Q: The target is malto-oligosyltrehalose synthase from Cupriavidus, possibly just one domain of it.

Target sequence: MNLTSILVTLSLASSVAVSSTPVEKKLLGISPGEFAQQFNAVAQEGGATLALPVFGAKGGWHRAHPGAGVSVLVRAAPTGHALDEVVVVCRSAEQCLLTIFTVAKAIDADVDPHLLQYFIAARVASQIGEVALVMSGLVYVVISPKDEDYVALVIRPYKPQEALTAQRQA

Starting minibinder sequence: MTREELEDLIEKFAKKKEGFSEEIKILAKKIMKEYGINLEDEEYDLKELRSKILVIMGDPENDELVIEVLEDVYTEIRDL

Predicted starting complex, target first:
């Protein structure tokens, strides 16, 4: 059994025990407007030129294009004041990783950017298509279809049934 | 998922665009074909289908009403 296999197994099985609550609360406790504000603060701190506009108060999906070849989509839960999904779609490598890290940091201030970067790069190189990682109470789904020029990252609150479904379909 | 199931979802959500439902349904299928969702296929791999719908949703050049329909379709199939 190698270290990579142990880490992947522990991430899928044990992350529930390690990261029990803050991530779901953050997604449920952060509105579309608060997310855009956090995104912009993280981008400015890192010296990036990425920016999200003020998202409207509408429930459902909100979309913006903070940089060339990158899109950020967020879904407000039916209660209208908390997000339940964040999506990054990249067709440009230039700003893709920067946007992904900015989004992840805006959602989880404690995220380890090196671990996330390693996970994304390893999964893109593997050409598996869709792989999920559970980290700090979040599900990160990296979508990198074989022979396509785009990458997507989906971030949702960890729910064991949804994580198993995403893993099964990967 | 089958072609019939996908077309039923598109029609379901296109009908919510009162006055434009048939036009939006036709345009959605055209755009999906442009992004590699072959509507002649009998069945779709869910992972591939979801990822292509996300790419359509993330392209600012696409029709806003079509994107709204496909956002609802994506929401229905994201957990399957």
């Amino acid at each position: 059994m190698n270290l990579t296999s142990i880490l992947v197994t522990l991430s899928l099985a044990s992350s529930v025990a390690v990261s029990s609550t803050p991530v779901e609360k953050k997604l449920l406790g952060i509105s579309p407007g608060e997310f855009a504000q956090q995104f912009n603060a993280v981008a400015q701190e890192g010296g990036a030129t990425l920016a999200l506009p003020v998202f409207g108060a509408k429930g459902g999906w909100h979309r913006a294009h903070p940089g060339a070849g990158v899109s950020v989509l967020v879904r407000a839960a039916p209660t209208g004041h908390a997000l339940d999904e964040v999506v990054v779609v990249c067709r440009s490598a230039e700003q893709c990783l920067l946007t992904i890290f900015t989004v992840a940091k805006a959602i989880d201030a404690d995220v380890d950017p090196h671990l996330l970067q390693y996970f994304i790069a390893a999964r893109v190189a593997s050409q598996i298509g869709e792989v999920a990682l559970v980290m700090s109470g979040l599900v990160y789904v990296v979508i990198s279809p074989k022979d396509e020029d785009y990458v997507a990252l989906v971030i949702r609150p960890y729910k064991p049934q949804e994580a198993l479904t995403a893993q099964r379909q990967a | 998922m089958t072609r019939e199931e996908l077309e039923d979802l598109i029609e379901k959500f296109a009908k919510k665009k009162e006055g434009f439902s048939e036009e939006i349904k036709i345009l959605a299928k055209k755009i999906m074909k442009e992004y590699g969702i072959n509507l002649e296929d009998e069945e779709y791999d869910l992972k591939e289908l979801r990822s292509k719908i996300l790419v359509i949703m993330g392209d600012p050049e696409n029709d806003e009403l079509v994107i709204e329909v496909l956002e609802d379709v994506y929401t229905e199939i994201r957990d399957l």

A: Everything said here about structures and binding comes from computational prediction, not measurement.

Q: The first trial is Tyr74→Leu, in the binder's fourth helix. What happens?

A: Predicted binding is greatly reduced. Tyr74 lies against the target's Trp61 and Glu85 and hydrogen-bonds to Glu85. Leucine keeps only the Trp61 contact, and the binder shifts, losing links to target Arg63 and Arg156 while forming others. The tyrosine's reach and hydroxyl probably help position this helix. The starting design remains the incumbent.

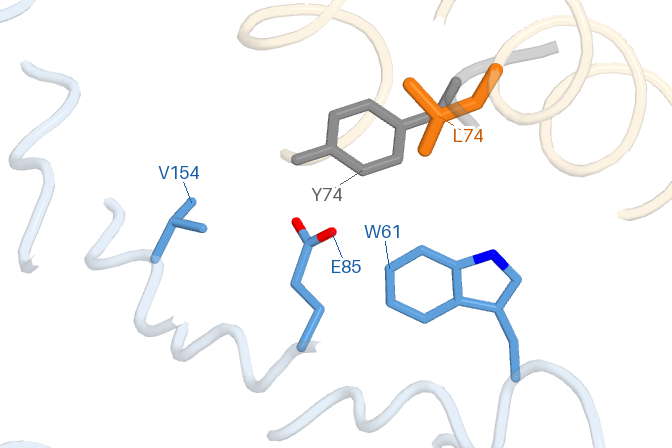
Tyr74→Leu beside target Trp61, Glu85 and Val154, with the old side chain gray, the new one orange and target residues blue. In every panel, a dashed line is a polar contact in that particular model; the text goes by what most predictions agree on, which may be fewer bonds.

Q: What about the neighboring swap, Thr75→Asp?

A: It is predicted to boost binding. Aspartate preserves threonine's hydrogen bond to target Trp61 and its contact with the target's Arg75, and adds a salt bridge to that arginine, a natural partner for a carboxylate. Binder Tyr74 and Arg78 also gain hydrogen bonds to target Arg156. This design becomes the incumbent.

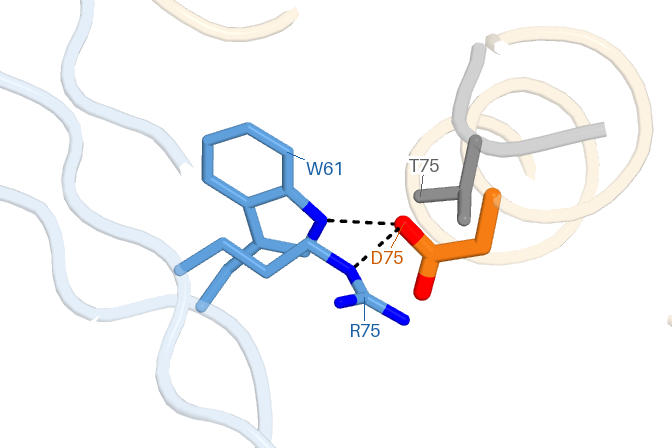
Thr75→Asp with the target's Trp61 and Arg75.

Q: How does Gly58→Ala/Ile67→Lys fare on top of that?

A: The modelled interaction gets stronger, and both swaps are carried forward. In the third helix, Ala58 keeps glycine's backbone hydrogen bond to target Ser71, while its methyl group reaches the hydrophobic Leu73 and Val89. In the fourth, Lys67 rests against target Arg63 as isoleucine did, but brings a like charge close. The added packing is the likelier benefit, though the swaps are not tested separately.

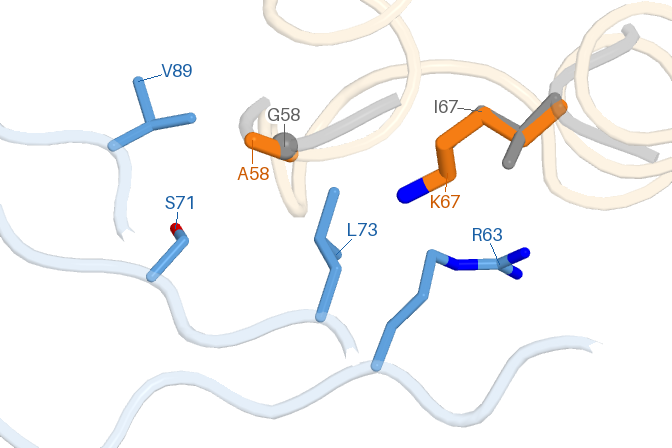
Gly58→Ala/Ile67→Lys with target Arg63, Ser71, Leu73 and Val89.

Q: And Glu64→Asp/Arg78→His, both in the fourth helix?

A: This pair is predicted to bind worse than the incumbent. Asp64 preserves the salt bridge to target Arg63. Arg78, despite positive neighbors, forms salt bridges with target Asp84 and Glu85 and a backbone hydrogen bond with Arg156. Histidine contacts only Glu85, and binder Asp79 loses its bridge to Arg156. That points to position 78, without isolating it.

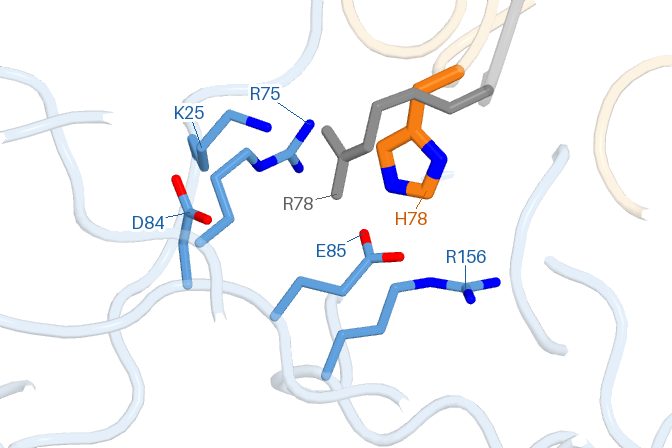
Arg78→His among target Lys25, Arg75, Asp84, Glu85 and Arg156.

Q: What does Arg78→Asn do alone?

A: Predicted binding is reduced. Asparagine offers just a hydrogen bond to target Glu85, the binder shifts, and its Asp79 again parts from target Arg156. A short, neutral side chain apparently cannot replace arginine's reach and charge, so Arg78 stays.

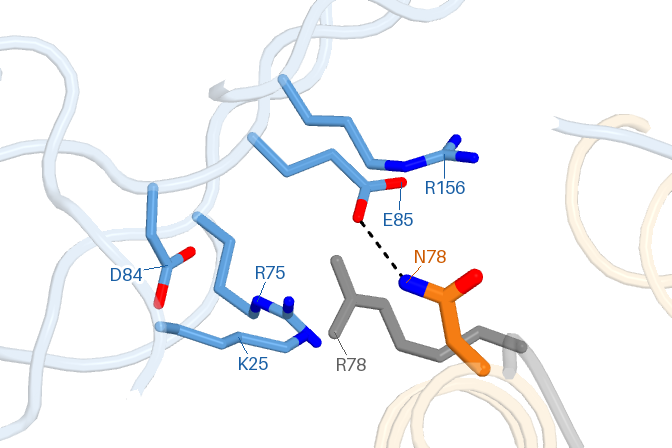
Arg78→Asn with target Lys25, Arg75, Asp84, Glu85 and Arg156.

Q: In the third helix, what comes of Val55→Tyr/Met57→Arg?

A: The modelled interaction gets much weaker. Val55 sits against target Tyr150, and Met57 against Trp61 and Leu73. Neither replacement holds a steady contact, and the binder docks differently. Extra bulk at 55 or a charge on the hydrophobic patch at 57 could be responsible, and neither swap is kept.

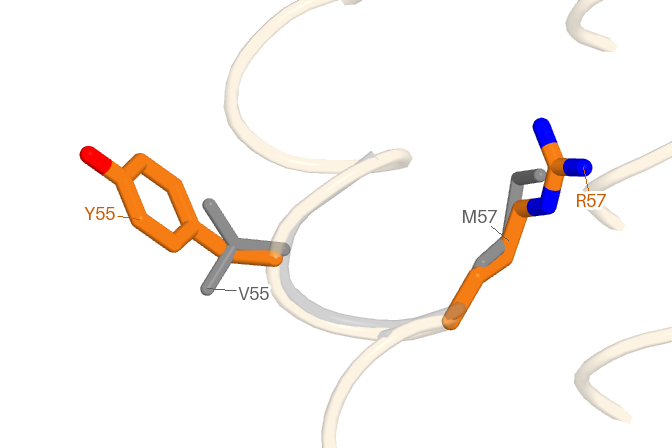
Val55→Tyr/Met57→Arg, with the old binder laid onto the new pose and no target residue near enough to draw.

Q: What is the result of Pro60→Gln/Glu64→Asp?

A: Predicted binding is essentially unchanged, so the incumbent stands. In the loop between the third and fourth helices, proline only grazes target His65, whereas glutamine settles against it. Asp64 again bridges to target Arg63. Both positions seem to have some latitude, which strengthens the suspicion that His78 caused the earlier loss.

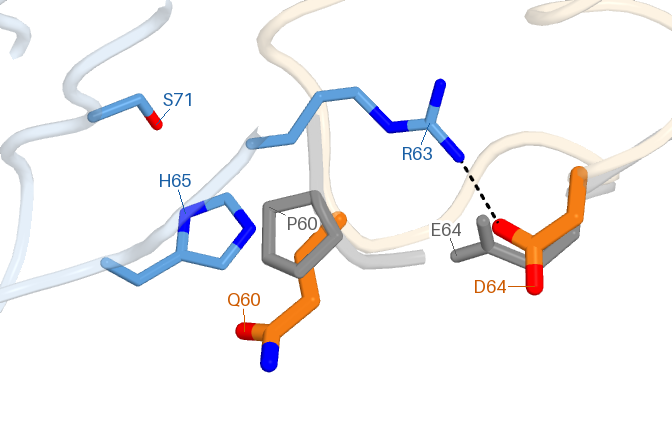
Pro60→Gln/Glu64→Asp near target Arg63, His65 and Ser71.

Q: How about Glu7→Ile/Ser51→Tyr?

A: Predicted binding is improved, making this the new incumbent. Position 7, in the first helix, has no lasting target contact either way. In the third helix, Ser51 touches only target Ile143. Tyrosine spreads across Ile143, Pro145, Glu148, Tyr150 and Ala152 and hydrogen-bonds to the backbone of Tyr150. Covering this patch of strand and loop plausibly explains the gain, although an indirect effect of Ile7 cannot be excluded.

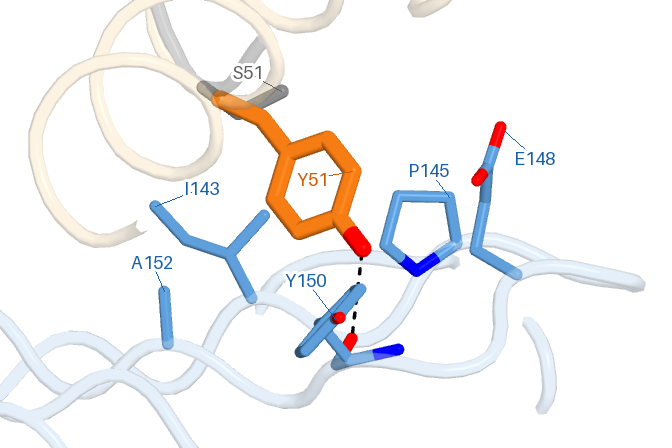
Ser51→Tyr against target Ile143, Pro145, Glu148, Tyr150 and Ala152.

Q: What follows from Tyr51→Trp/Arg78→Lys?

A: Together they are predicted to diminish binding. Tryptophan still touches target Ile143, Pro145 and Tyr150, but gives up Glu148, Ala152 and the backbone hydrogen bond. Lysine bridges to target Glu85 but misses Asp84 and Arg156. Each swap preserves the general chemistry while losing specific contacts, so either could be costly. Both are dropped.

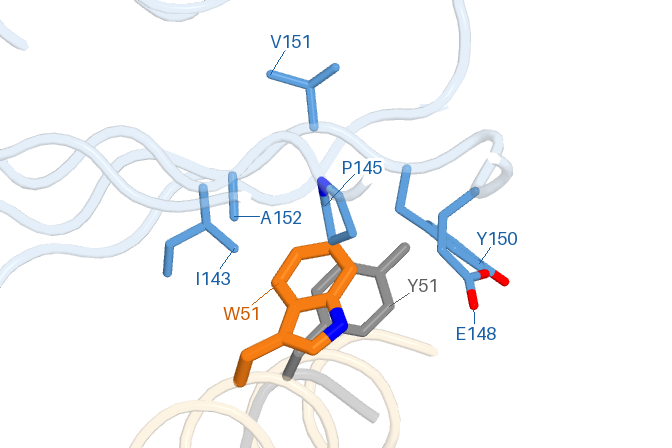
Tyr51→Trp with target Ile143, Pro145, Glu148, Tyr150 and Ala152.

Q: And Pro60→Ala/Tyr74→Glu?

A: This design is predicted to bind far worse. Ala60 keeps the contact with target His65. Glu74 touches and hydrogen-bonds to target Trp61, but loses tyrosine's hydrogen bonds to Glu85 and Arg156 and puts a negative charge beside Glu85. The binder shifts, and its Tyr51 loses much of its grip on the target loop. Given the leucine result, position 74 is the stronger suspect.

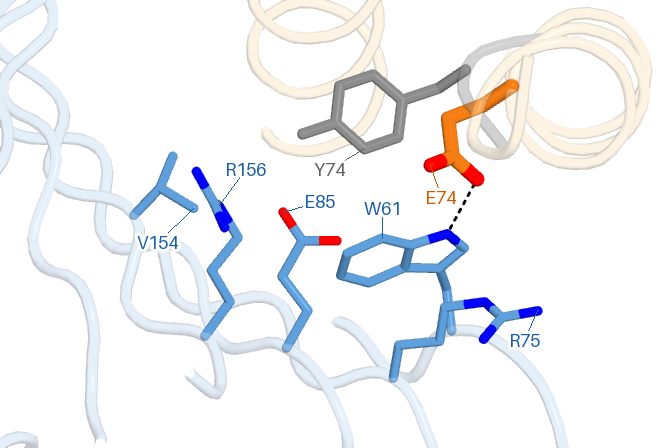
Tyr74→Glu with target Trp61, Arg75, Glu85, Val154 and Arg156.

Q: How does Tyr74→His compare with the incumbent?

A: The modelled interaction gets weaker. Histidine's ring still meets target Trp61, but the hydrogen bonds to Glu85 and Arg156 disappear. Binder Tyr51 also trades its hold on target Pro145, Glu148 and the Tyr150 backbone for a hydrogen bond to Glu130. Every replacement tried at 74 touches Trp61, so that contact alone seems insufficient.

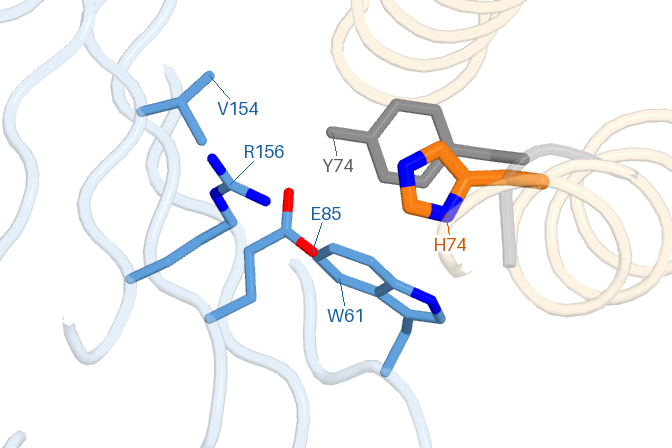
Tyr74→His beside target Trp61, Glu85, Val154 and Arg156.

Q: What does Arg78→Val do?

A: It is predicted to diminish binding. Valine only brushes target Lys25, Arg75 and Glu85, and cannot form salt bridges. Binder Tyr51 again moves from the loop toward target Glu130. Removing arginine also removes its like-charge encounters, but that apparently does not repay the lost pairing with Asp84 and Glu85.

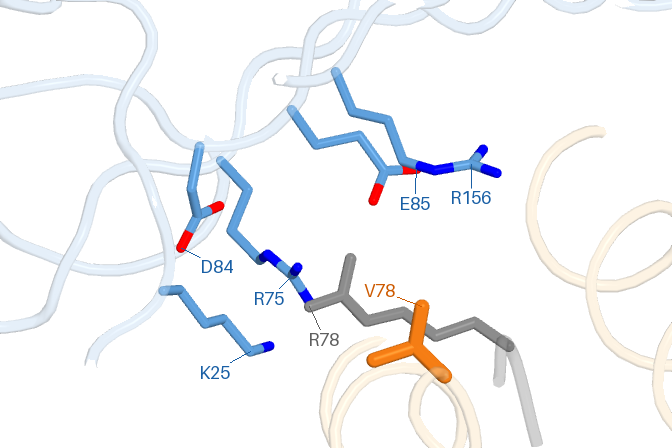
Arg78→Val with target Lys25, Arg75, Asp84, Glu85 and Arg156.

Q: What about Tyr51→His/Arg78→Trp?

A: Predicted binding is reduced, and the incumbent stays. His51 touches target Ile143 and hydrogen-bonds to Glu130, leaving the loop that tyrosine covers. Trp78 leans on target Arg156 without engaging the acidic pair, and the binder shifts. Both sites lose contacts, so their shares of the loss are unclear.

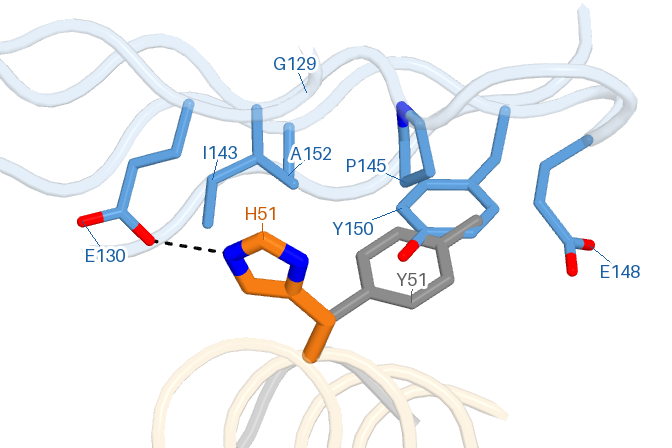
Tyr51→His with target Glu130, Ile143, Pro145, Glu148 and Tyr150.

Q: How does Glu71→Leu/Asp79→Thr turn out?

A: It is predicted to bind worse. In the fourth helix, Leu71 keeps the contact with target Trp61 and adds Leu73, but forfeits glutamate's salt bridge to Arg63. In the binder's tail, Thr79 makes no steady contact, whereas aspartate pairs with target Arg156. Binder Ala58 also loses its hydrogen bond to target Ser71. The extra hydrophobic contact seems a poor exchange for these polar links, and neither swap is adopted.

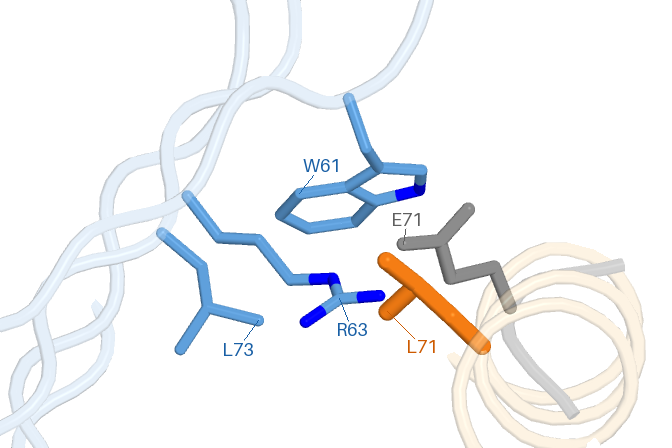
Glu71→Leu with target Trp61, Arg63 and Leu73.

Q: And Ala58→Met?

A: The modelled interaction gets much weaker. Methionine still touches target Leu73 and Val89, adds packing with Ser71 and Tyr150, and has its backbone hydrogen bond with His65 instead of Ser71. These contacts do not readily explain so large a loss. Possibly the longer side chain keeps the helix from sitting as closely as glycine or alanine allows. Ala58 is retained.

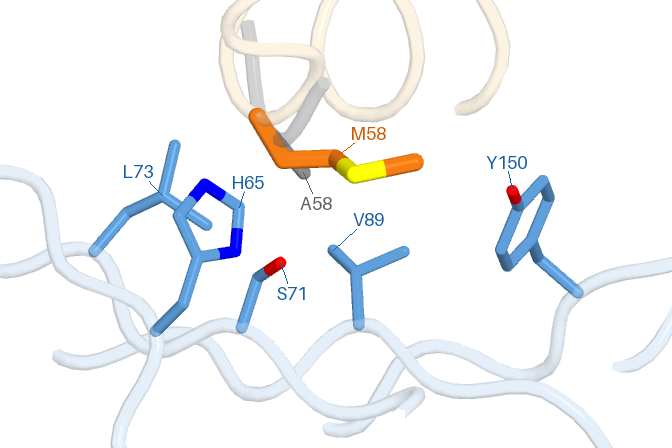
Ala58→Met among target His65, Ser71, Leu73, Val89 and Tyr150.

Q: What happens with Glu71→Asp/Arg78→Trp?

A: Predicted binding is sharply reduced. Asp71 keeps both the contact with target Trp61 and the bridge to Arg63. Trp78 rests on target Arg156 but loses the bridges to Asp84 and Glu85, and binder Tyr51 slips from the loop. Losing arginine fits the other results at 78, though the shorter acid at 71 may add to the cost.

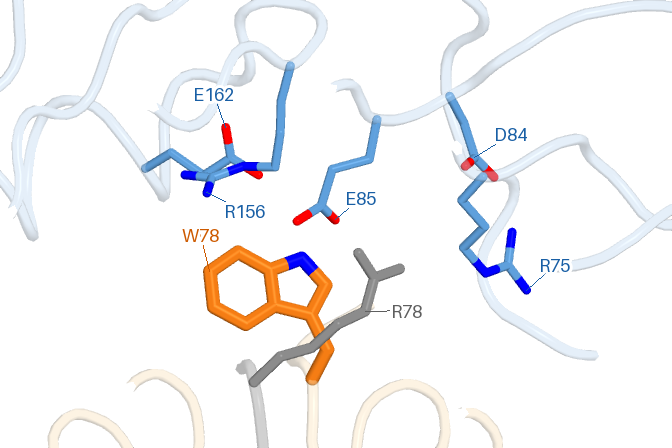
Arg78→Trp with target Arg75, Asp84, Glu85, Arg156 and Glu162.

Q: Which design is best overall?

A: The incumbent carrying Glu7→Ile/Ser51→Tyr/Gly58→Ala/Ile67→Lys/Thr75→Asp. It is predicted to bind far better than the starting design, with a confidently modelled interface.

Final sequence: MTREELIDLIEKFAKKKEGFSEEIKILAKKIMKEYGINLEDEEYDLKELRYKILVIMADPENDELVKEVLEDVYDEIRDL

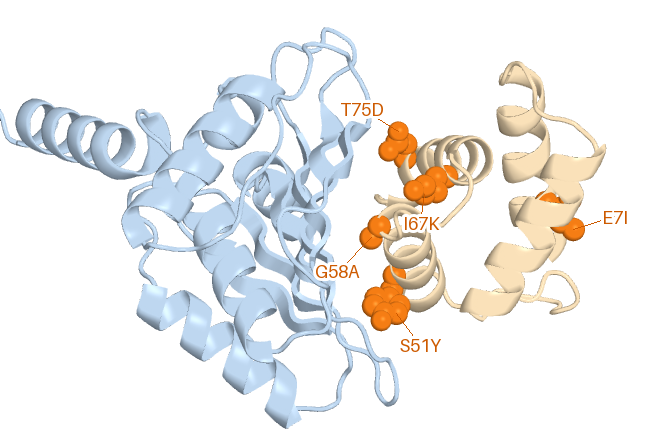
The whole final complex, with the target pale blue, the binder pale orange and side chains that differ from the start as orange spheres.

Q: What does this target want from a binder?

A: The predictions favor a third helix that packs closely against the target's strands and nearby loop. That means tyrosine at 51, covering the patch around target Ile143 and Tyr150, and a small residue at 58, with alanine reaching target Leu73 and Val89. Binder Leu54, Val55 and Met57 supply the surrounding hydrophobic contacts.

Along the fourth helix and tail, they favor precise polar pairing. Binder Tyr74 spans target Trp61, Glu85 and Arg156, and Arg78 reaches both Asp84 and Glu85. Acids at binder positions 71, 75 and 79 meet the target's Arg63, Arg75 and Arg156, respectively. Positions 60 and 64 appear more tolerant, and the individual value of Ile7 and Lys67 is unresolved.

The predictions disfavor replacing Tyr74 or Arg78 and putting a long side chain at 58. On the evidence of paired swaps only, they also discourage other rings at 51, bulk at 55 combined with charge at 57, and removing the acids at 71 and 79.